Engineer: What is the target, and where does the binder sit?

Analyst: It is a DUF1858 domain-containing protein. A nanobody covers a largely helical, methionine-rich patch with charged residues around it. The structures and binding effects are predictions and may be mistaken.

Engineer: The target sequence is: MIKITSETKLSDILKEYPWLKDELVKISPKFKMLKTPIAKVMMRKVDISKMSKISEIDVNTIITKLNELIESHNNEN

The starting nanobody, our first template, is: QVQLVESGGGLVQPGGSLRLSCAASGFTSPPLRVGWYRQAPGKQRELVARFIFLEGINYADSVKGRFTISGDNAKNTVYLQMNSLKPEDTAVYYCNALAFSPANPNELEDYWGQGTQVTVSS

Modelled complex:
């Protein structure tokens, strides 16, 4: 289980939690773009701080939502 | 070298339509956020419509159902289709992109066009 910080790259999160793409698509079809080649290239360059800047959602909100999703998945064993 | 050029503004009667274009050049990668803002005299610049990587499209409540943002990647152009125009839509409309800087490739920078005037008056 990695520690997610403002400097964690999106690609590193998806490498550690490969199931996360599929769970995000279930939540909203907008996340289907995560499976595209362009998104894969972009995710190597975008960390949480950059995601916060582009979305205007604060870093802590993004990290909290990600950790909640990961913990929920882990509790299902 | 990065350039955003808006076009398509003008004078239109209430209930009319306009389509704005934003031609982009000089970017080394696709923008992570691109869209339209507007500023009326004496008011602060406000969001109209934008696309955000992974999040999708956001519209201001005042334009939902009337305005549509779209893009043509082959032409590096972003559009704003404005229908059912009202006098309160009168403003200078700006194209904005948030993208990795060609000069500093790990940094995101905001890029702005010069703006195009939209006037809705009977």
């Amino acid at each position: 289980m990695i520690k997610i910080t403002s400097e964690t790259k999106l690609s590193d999160i998806l490498k550690e939690y490969p199931w996360l793409k599929d769970e995000l698509v279930k939540i909203s079809p907008k996340f289907k773009m995560l499976k595209t080649p362009i998104a894969k290239v972009m995710m190597r360059k975008v960390d949480i701080s950059k995601m916060s800047k582009i979305s205007e959602i604060d870093v802590n909100t993004i990290i909290t939502k990600l950790n909640e999703l990961i913990e929920s998945h882990n509790n299902e064993n | 070298q990065v350039q955003l050029v808006e076009s398509g503004g003008g004078l239109v009667q209430p209930g009319g339509s306009l389509r704005l274009s934003c031609a982009a050049s000089g970017f080394t990668s696709p923008p992570l956020r691109v869209g339209w803002y507007r500023q009326a005299p004496g008011k602060q610049r406000e969001l109209v419509a934008r696309f955000i990587f992974l999040e999708g499209i956001n519209y201001a409540d005042s334009v939902k159902g009337r305005f549509t943002i779209s893009g043509d990647n082959a032409k590096n152009t972003v559009y704003l289709q404005m229908n059912s125009l009202k006098p309160e839509d009168t403003a200078v409309y700006y194209c904005n992109a948030l993208a990795f800087s060609p000069a500093n490739p790990n940094e995101l920078e905001d890029y702005w066009g010069q703006g195009t005037q939209v006037t809705v008056s009977s």

Numbering is sequential along each chain. What do I52Y and E55K in CDR2 do?

Analyst: Predicted binding is far weaker. The binder's Ile52 rests against target Ile54 and Ser55, while Glu55 only grazes the target. The variant has no reliable pose; tyrosine may simply be too bulky.

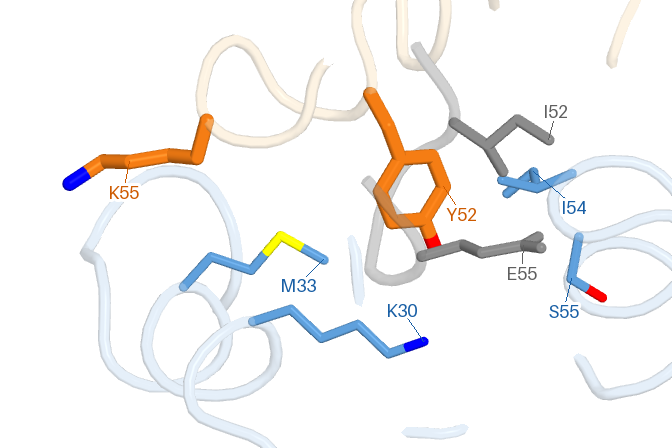
I52Y and E55K near target Lys30, Met33, Ile54 and Ser55, with old side chains gray, new ones orange and target residues blue. Dashes in these pictures mark polar contacts in a single prediction; only those that persist from model to model count as bonds in the text.

Engineer: What about R33K in CDR1 with F100L in CDR3?

Analyst: Predicted affinity is about level, so the template stays. Arg33 hydrogen-bonds to the backbone of target Lys53 and Ile54 and salt-bridges to Glu56; lysine merely leans on Ile54. Leu100 loses target Val46. New packing elsewhere, including binder Phe53 on target Met51, may compensate.

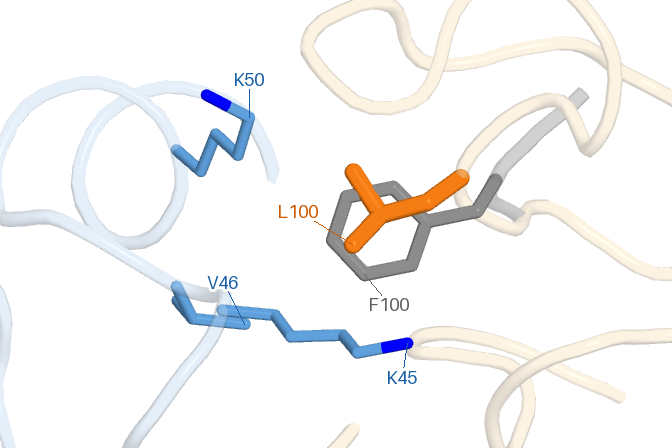
F100L beside target Lys45, Val46 and Lys50.

Engineer: And I52V with E55L, both in CDR2?

Analyst: Predicted binding is stronger, and this becomes the template. Val52 keeps target Ile54 but releases Ser55. Leu55 packs against target Met51 and Ser55, and its backbone hydrogen-bonds to Lys30. Leucine plausibly suits that greasy surface better than glutamate, though the mutations are not separated.

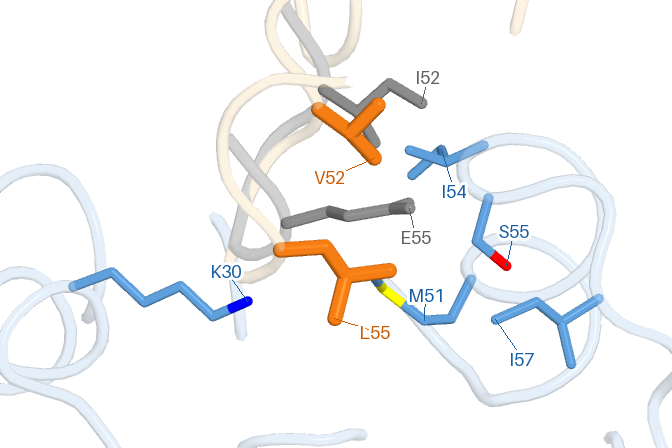
E55L and I52V among target Lys30, Met51, Ile54 and Ser55.

Engineer: How does R33V fare with L98F in CDR3?

Analyst: It is inferior by the score. Valine touches target Ile54 and Ser55 but cannot reproduce arginine's hydrogen bonds or salt bridge. Phe98 keeps target Ile54 and loses Lys53, and the pose shifts. Losing those polar anchors may contribute.

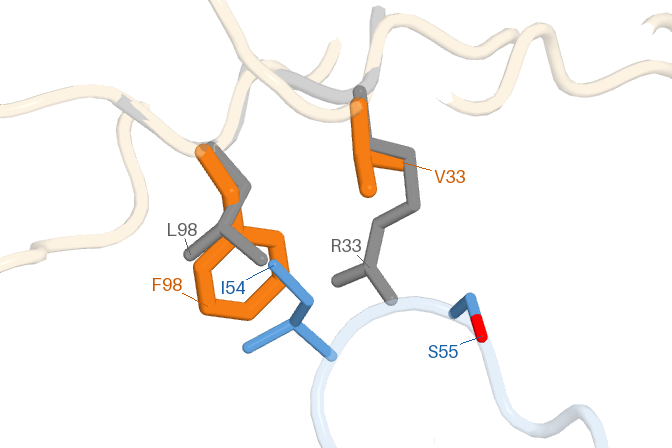
R33V and L98F near target Ile54 and Ser55, with the old binder laid onto the new pose.

Engineer: What follows from V52L and F53V in CDR2?

Analyst: Predicted affinity falls. Leu52 meets target Ile54 just as valine does. But Phe53 spreads across target Met33, Ala39, Met42 and Met43, whereas Val53 hardly reaches the surface. Flexible methionines mould well around an aromatic ring, so its removal is the likelier cause.

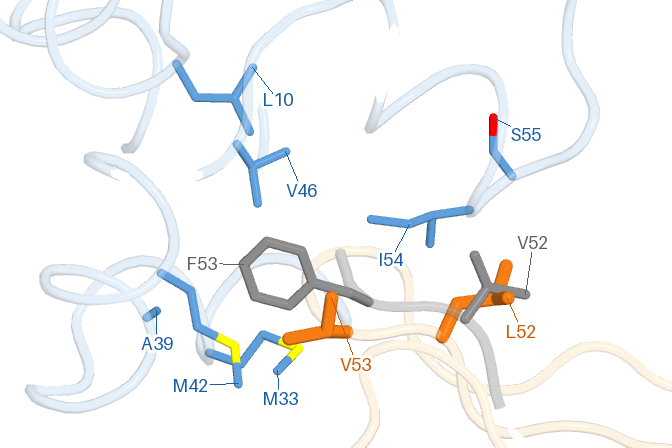
F53V and V52L near target Met33, Ala39, Met42 and Ile54.

Engineer: Suppose F53V comes with F100W in CDR3?

Analyst: Predicted binding is much weaker. Val53 makes no lasting contact, and Trp100 keeps target Lys45, Val46 and Lys50 but loses Met42. The pose moves, and a larger ring here apparently cannot replace the missing one.

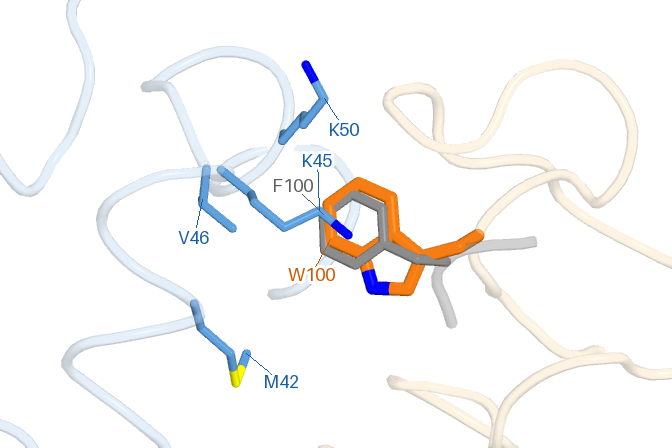
F100W beside target Met42, Lys45, Val46 and Lys50.

Engineer: Take L32V in CDR1 and L108F in CDR3.

Analyst: That pair is far inferior by the score. In the template, Leu32 touches target Met42, Val46 and Ile54, while Leu108 lies against Lys50, Lys53 and Ile54. No dependable pose remains, so whether lost reach or added bulk matters more is unclear.

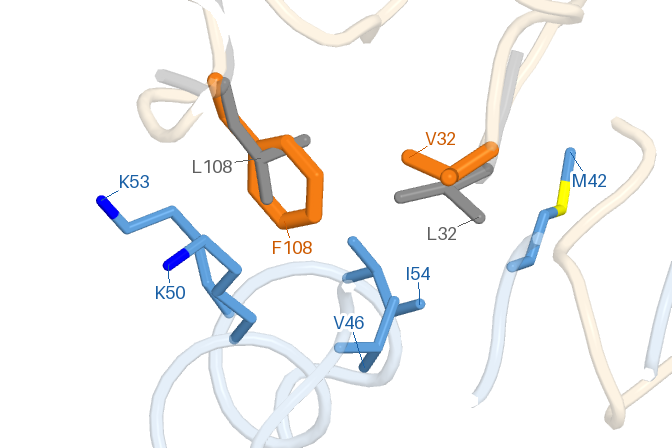
L108F and L32V among target Met42, Val46, Lys50, Lys53 and Ile54.

Engineer: What happens with V52I and L55I in CDR2?

Analyst: Predicted binding is essentially unchanged, and the template stands. Ile52 adds target Ser55, Ile55 reproduces leucine's contacts, and binder Arg33 loses one hydrogen bond. Both positions seem to tolerate similar aliphatic side chains.

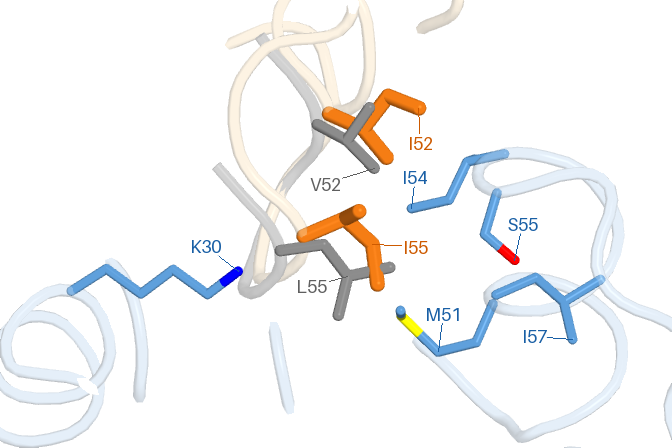
L55I and V52I near target Lys30, Met51, Ile54 and Ser55.

Engineer: And F53T in CDR2 with L98Y in CDR3?

Analyst: Predicted affinity falls sharply. The binder cannot be placed with confidence. Small, polar threonine probably covers the target's methionines poorly compared with Phe53, and tyrosine may crowd the spot where Leu98 meets target Lys53 and Ile54.

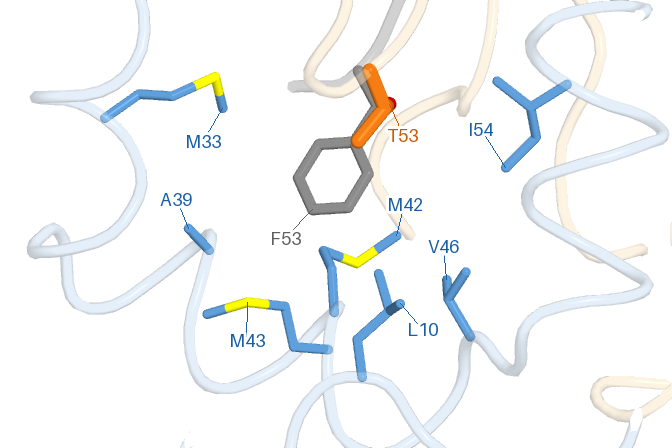
F53T near target Met33, Met42 and Met43, with the variant laid onto the earlier design's pose.

Engineer: How about L32K in CDR1 and N106D in CDR3?

Analyst: Predicted affinity rises greatly, and both mutations join the template. Lys32 gives up target Val46, but its long hydrocarbon stem suits Met42 and Ile54, and it adds a hydrogen bond to Met42's backbone. Where Asn106 only brushes target Lys50, Asp106 bonds to it through the backbone and salt-bridges to Lys45. Binder Pro105 also gains a backbone hydrogen bond to target Lys45. Either mutation, or both, could supply the gain.

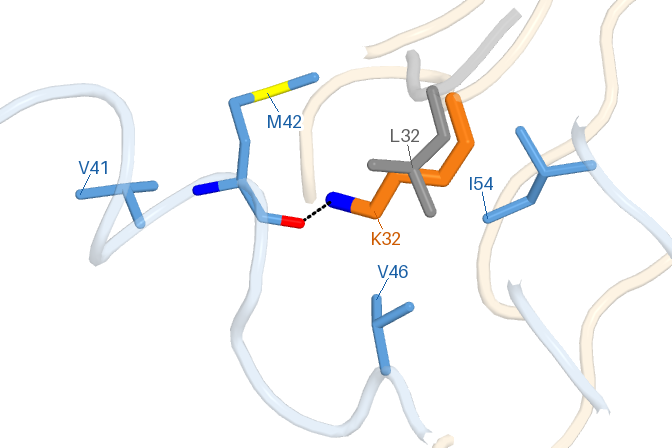
L32K beside target Val41, Met42, Val46 and Ile54.

Engineer: What do L54F and L55G do in CDR2?

Analyst: Predicted binding is weaker. Phe54 keeps target Met51 but trades Met33 and Leu34 for Phe31. Glycine, having no side chain, gives up Leu55's packing on target Phe31, Met51 and Ser55. The hydrophobic patch is probably less well covered.

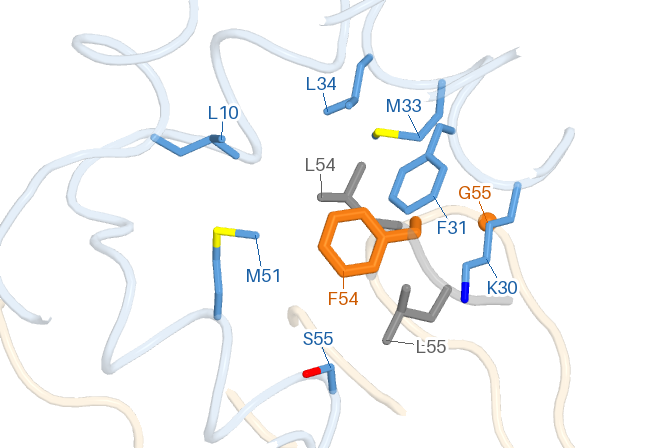
L54F and L55G among target Phe31, Met33, Leu34, Met51 and Ser55.

Engineer: What if R33K in CDR1 accompanies F53I in CDR2?

Analyst: By the score it is far inferior. No trustworthy pose emerges. R33K is tolerated in an earlier pairing and template, so suspicion leans toward losing Phe53's ring from the target's methionines.

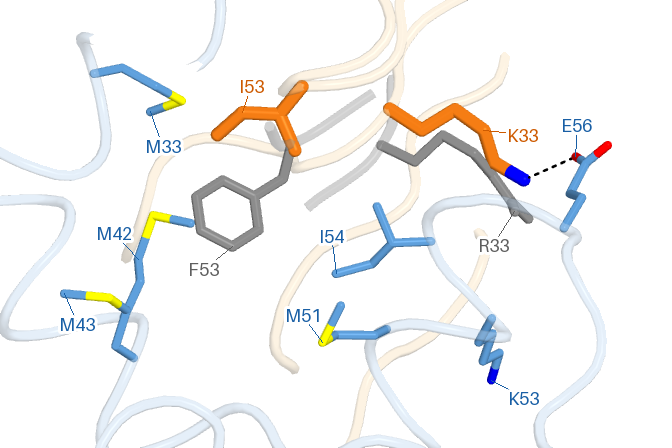
F53I and R33K near target Met33, Met42, Met43, Ile54 and Glu56.

Engineer: Consider K32F in CDR1 with L98P in CDR3.

Analyst: Predicted affinity falls steeply. The pose becomes uncertain. Phenylalanine lacks the amine that lets Lys32 bond to target Met42's backbone, and proline may distort CDR3 where Leu98 meets target Lys53 and Ile54.

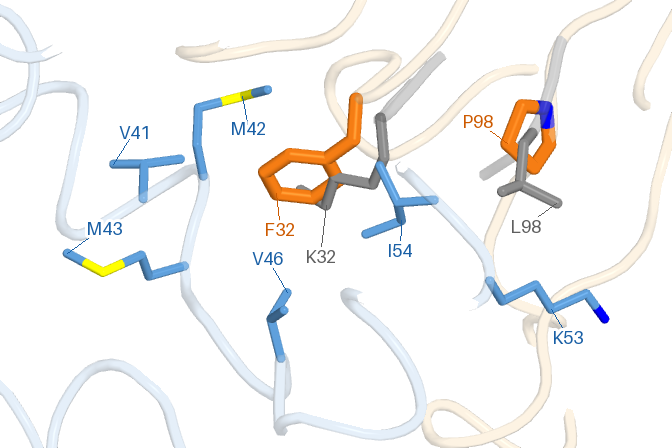
K32F and L98P near target Met42, Lys53 and Ile54, with the variant laid onto the earlier design's pose.

Engineer: And R50K in CDR2 with L108Q in CDR3?

Analyst: Predicted binding is far weaker. Arg50 salt-bridges to target Glu56, and Leu108 packs against target Lys50 and Ile54; the variant has no convincing pose. Lysine keeps the charge but has less reach, and glutamine is more polar, so either could contribute.

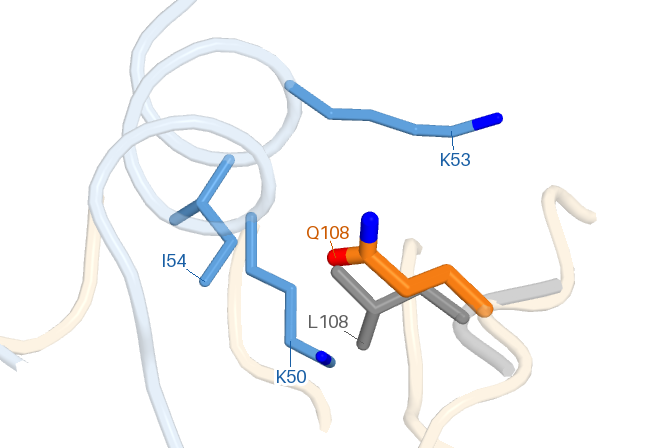
L108Q beside target Lys50, Lys53 and Ile54.

Engineer: What about R50Y and L108F at those positions?

Analyst: The result is much inferior by the score. Again no pose is credible. Tyrosine cannot form a salt bridge with target Glu56, and phenylalanine may not fit leucine's space, though neither mutation is seen alone.

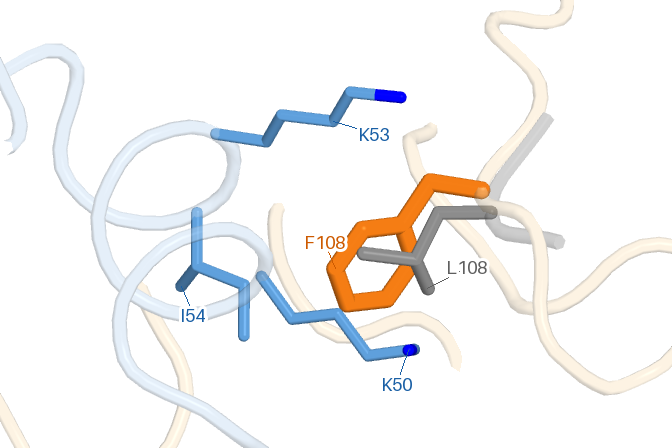
L108F beside target Lys50, Lys53 and Ile54.

Engineer: How do K32L in CDR1 and L54F in CDR2 fare?

Analyst: Predicted affinity falls a long way. Leu32 retains packing on target Met42 and Ile54 but lacks lysine's hydrogen bond, and binder Asp106 loses its salt bridge. Phe54 adds target Leu10 and Met43, while binder Phe53 loses Met43. The extra packing apparently does not repay the polar losses.

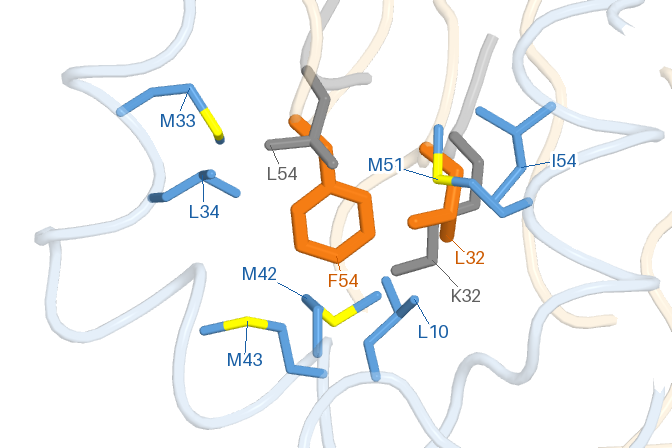
L54F and K32L among target Leu10, Met33, Met42, Met43 and Ile54.

Engineer: Which design comes out best overall?

Analyst: The template carrying L32K, I52V, E55L and N106D, with predicted binding far stronger than at the start: QVQLVESGGGLVQPGGSLRLSCAASGFTSPPKRVGWYRQAPGKQRELVARFVFLLGINYADSVKGRFTISGDNAKNTVYLQMNSLKPEDTAVYYCNALAFSPANPDELEDYWGQGTQVTVSS

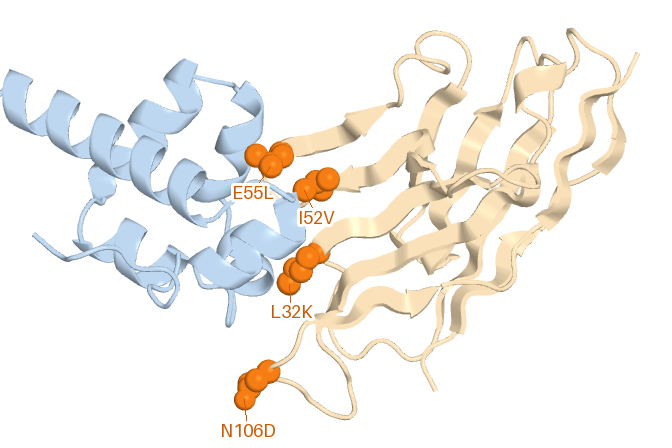
The final complex, with the target pale blue, the binder pale orange and side chains that differ from the start as orange spheres.

Engineer: So what does this target want from a binder?

Analyst: The predictions favor a hydrophobic center with polar anchors around it. The binder's Phe53 covers the target's methionines, flanked by Leu54 and by valine or isoleucine at 52 and leucine or isoleucine at 55. Binder Leu98 and Leu108 meet target Ile54, and Phe100 lies against Lys45, Val46 and Lys50.

For anchors, they favor binder Lys32 reaching target Met42's backbone, Asp106 facing target Lys45, and Arg33 and Arg50 facing target Glu56.

They disfavor smaller side chains at binder position 53, aromatics at 52, 54, 98 or 108, glycine at 55, and trading the anchors for hydrophobic residues. Because the mutations come in pairs, each single-position preference remains an inference.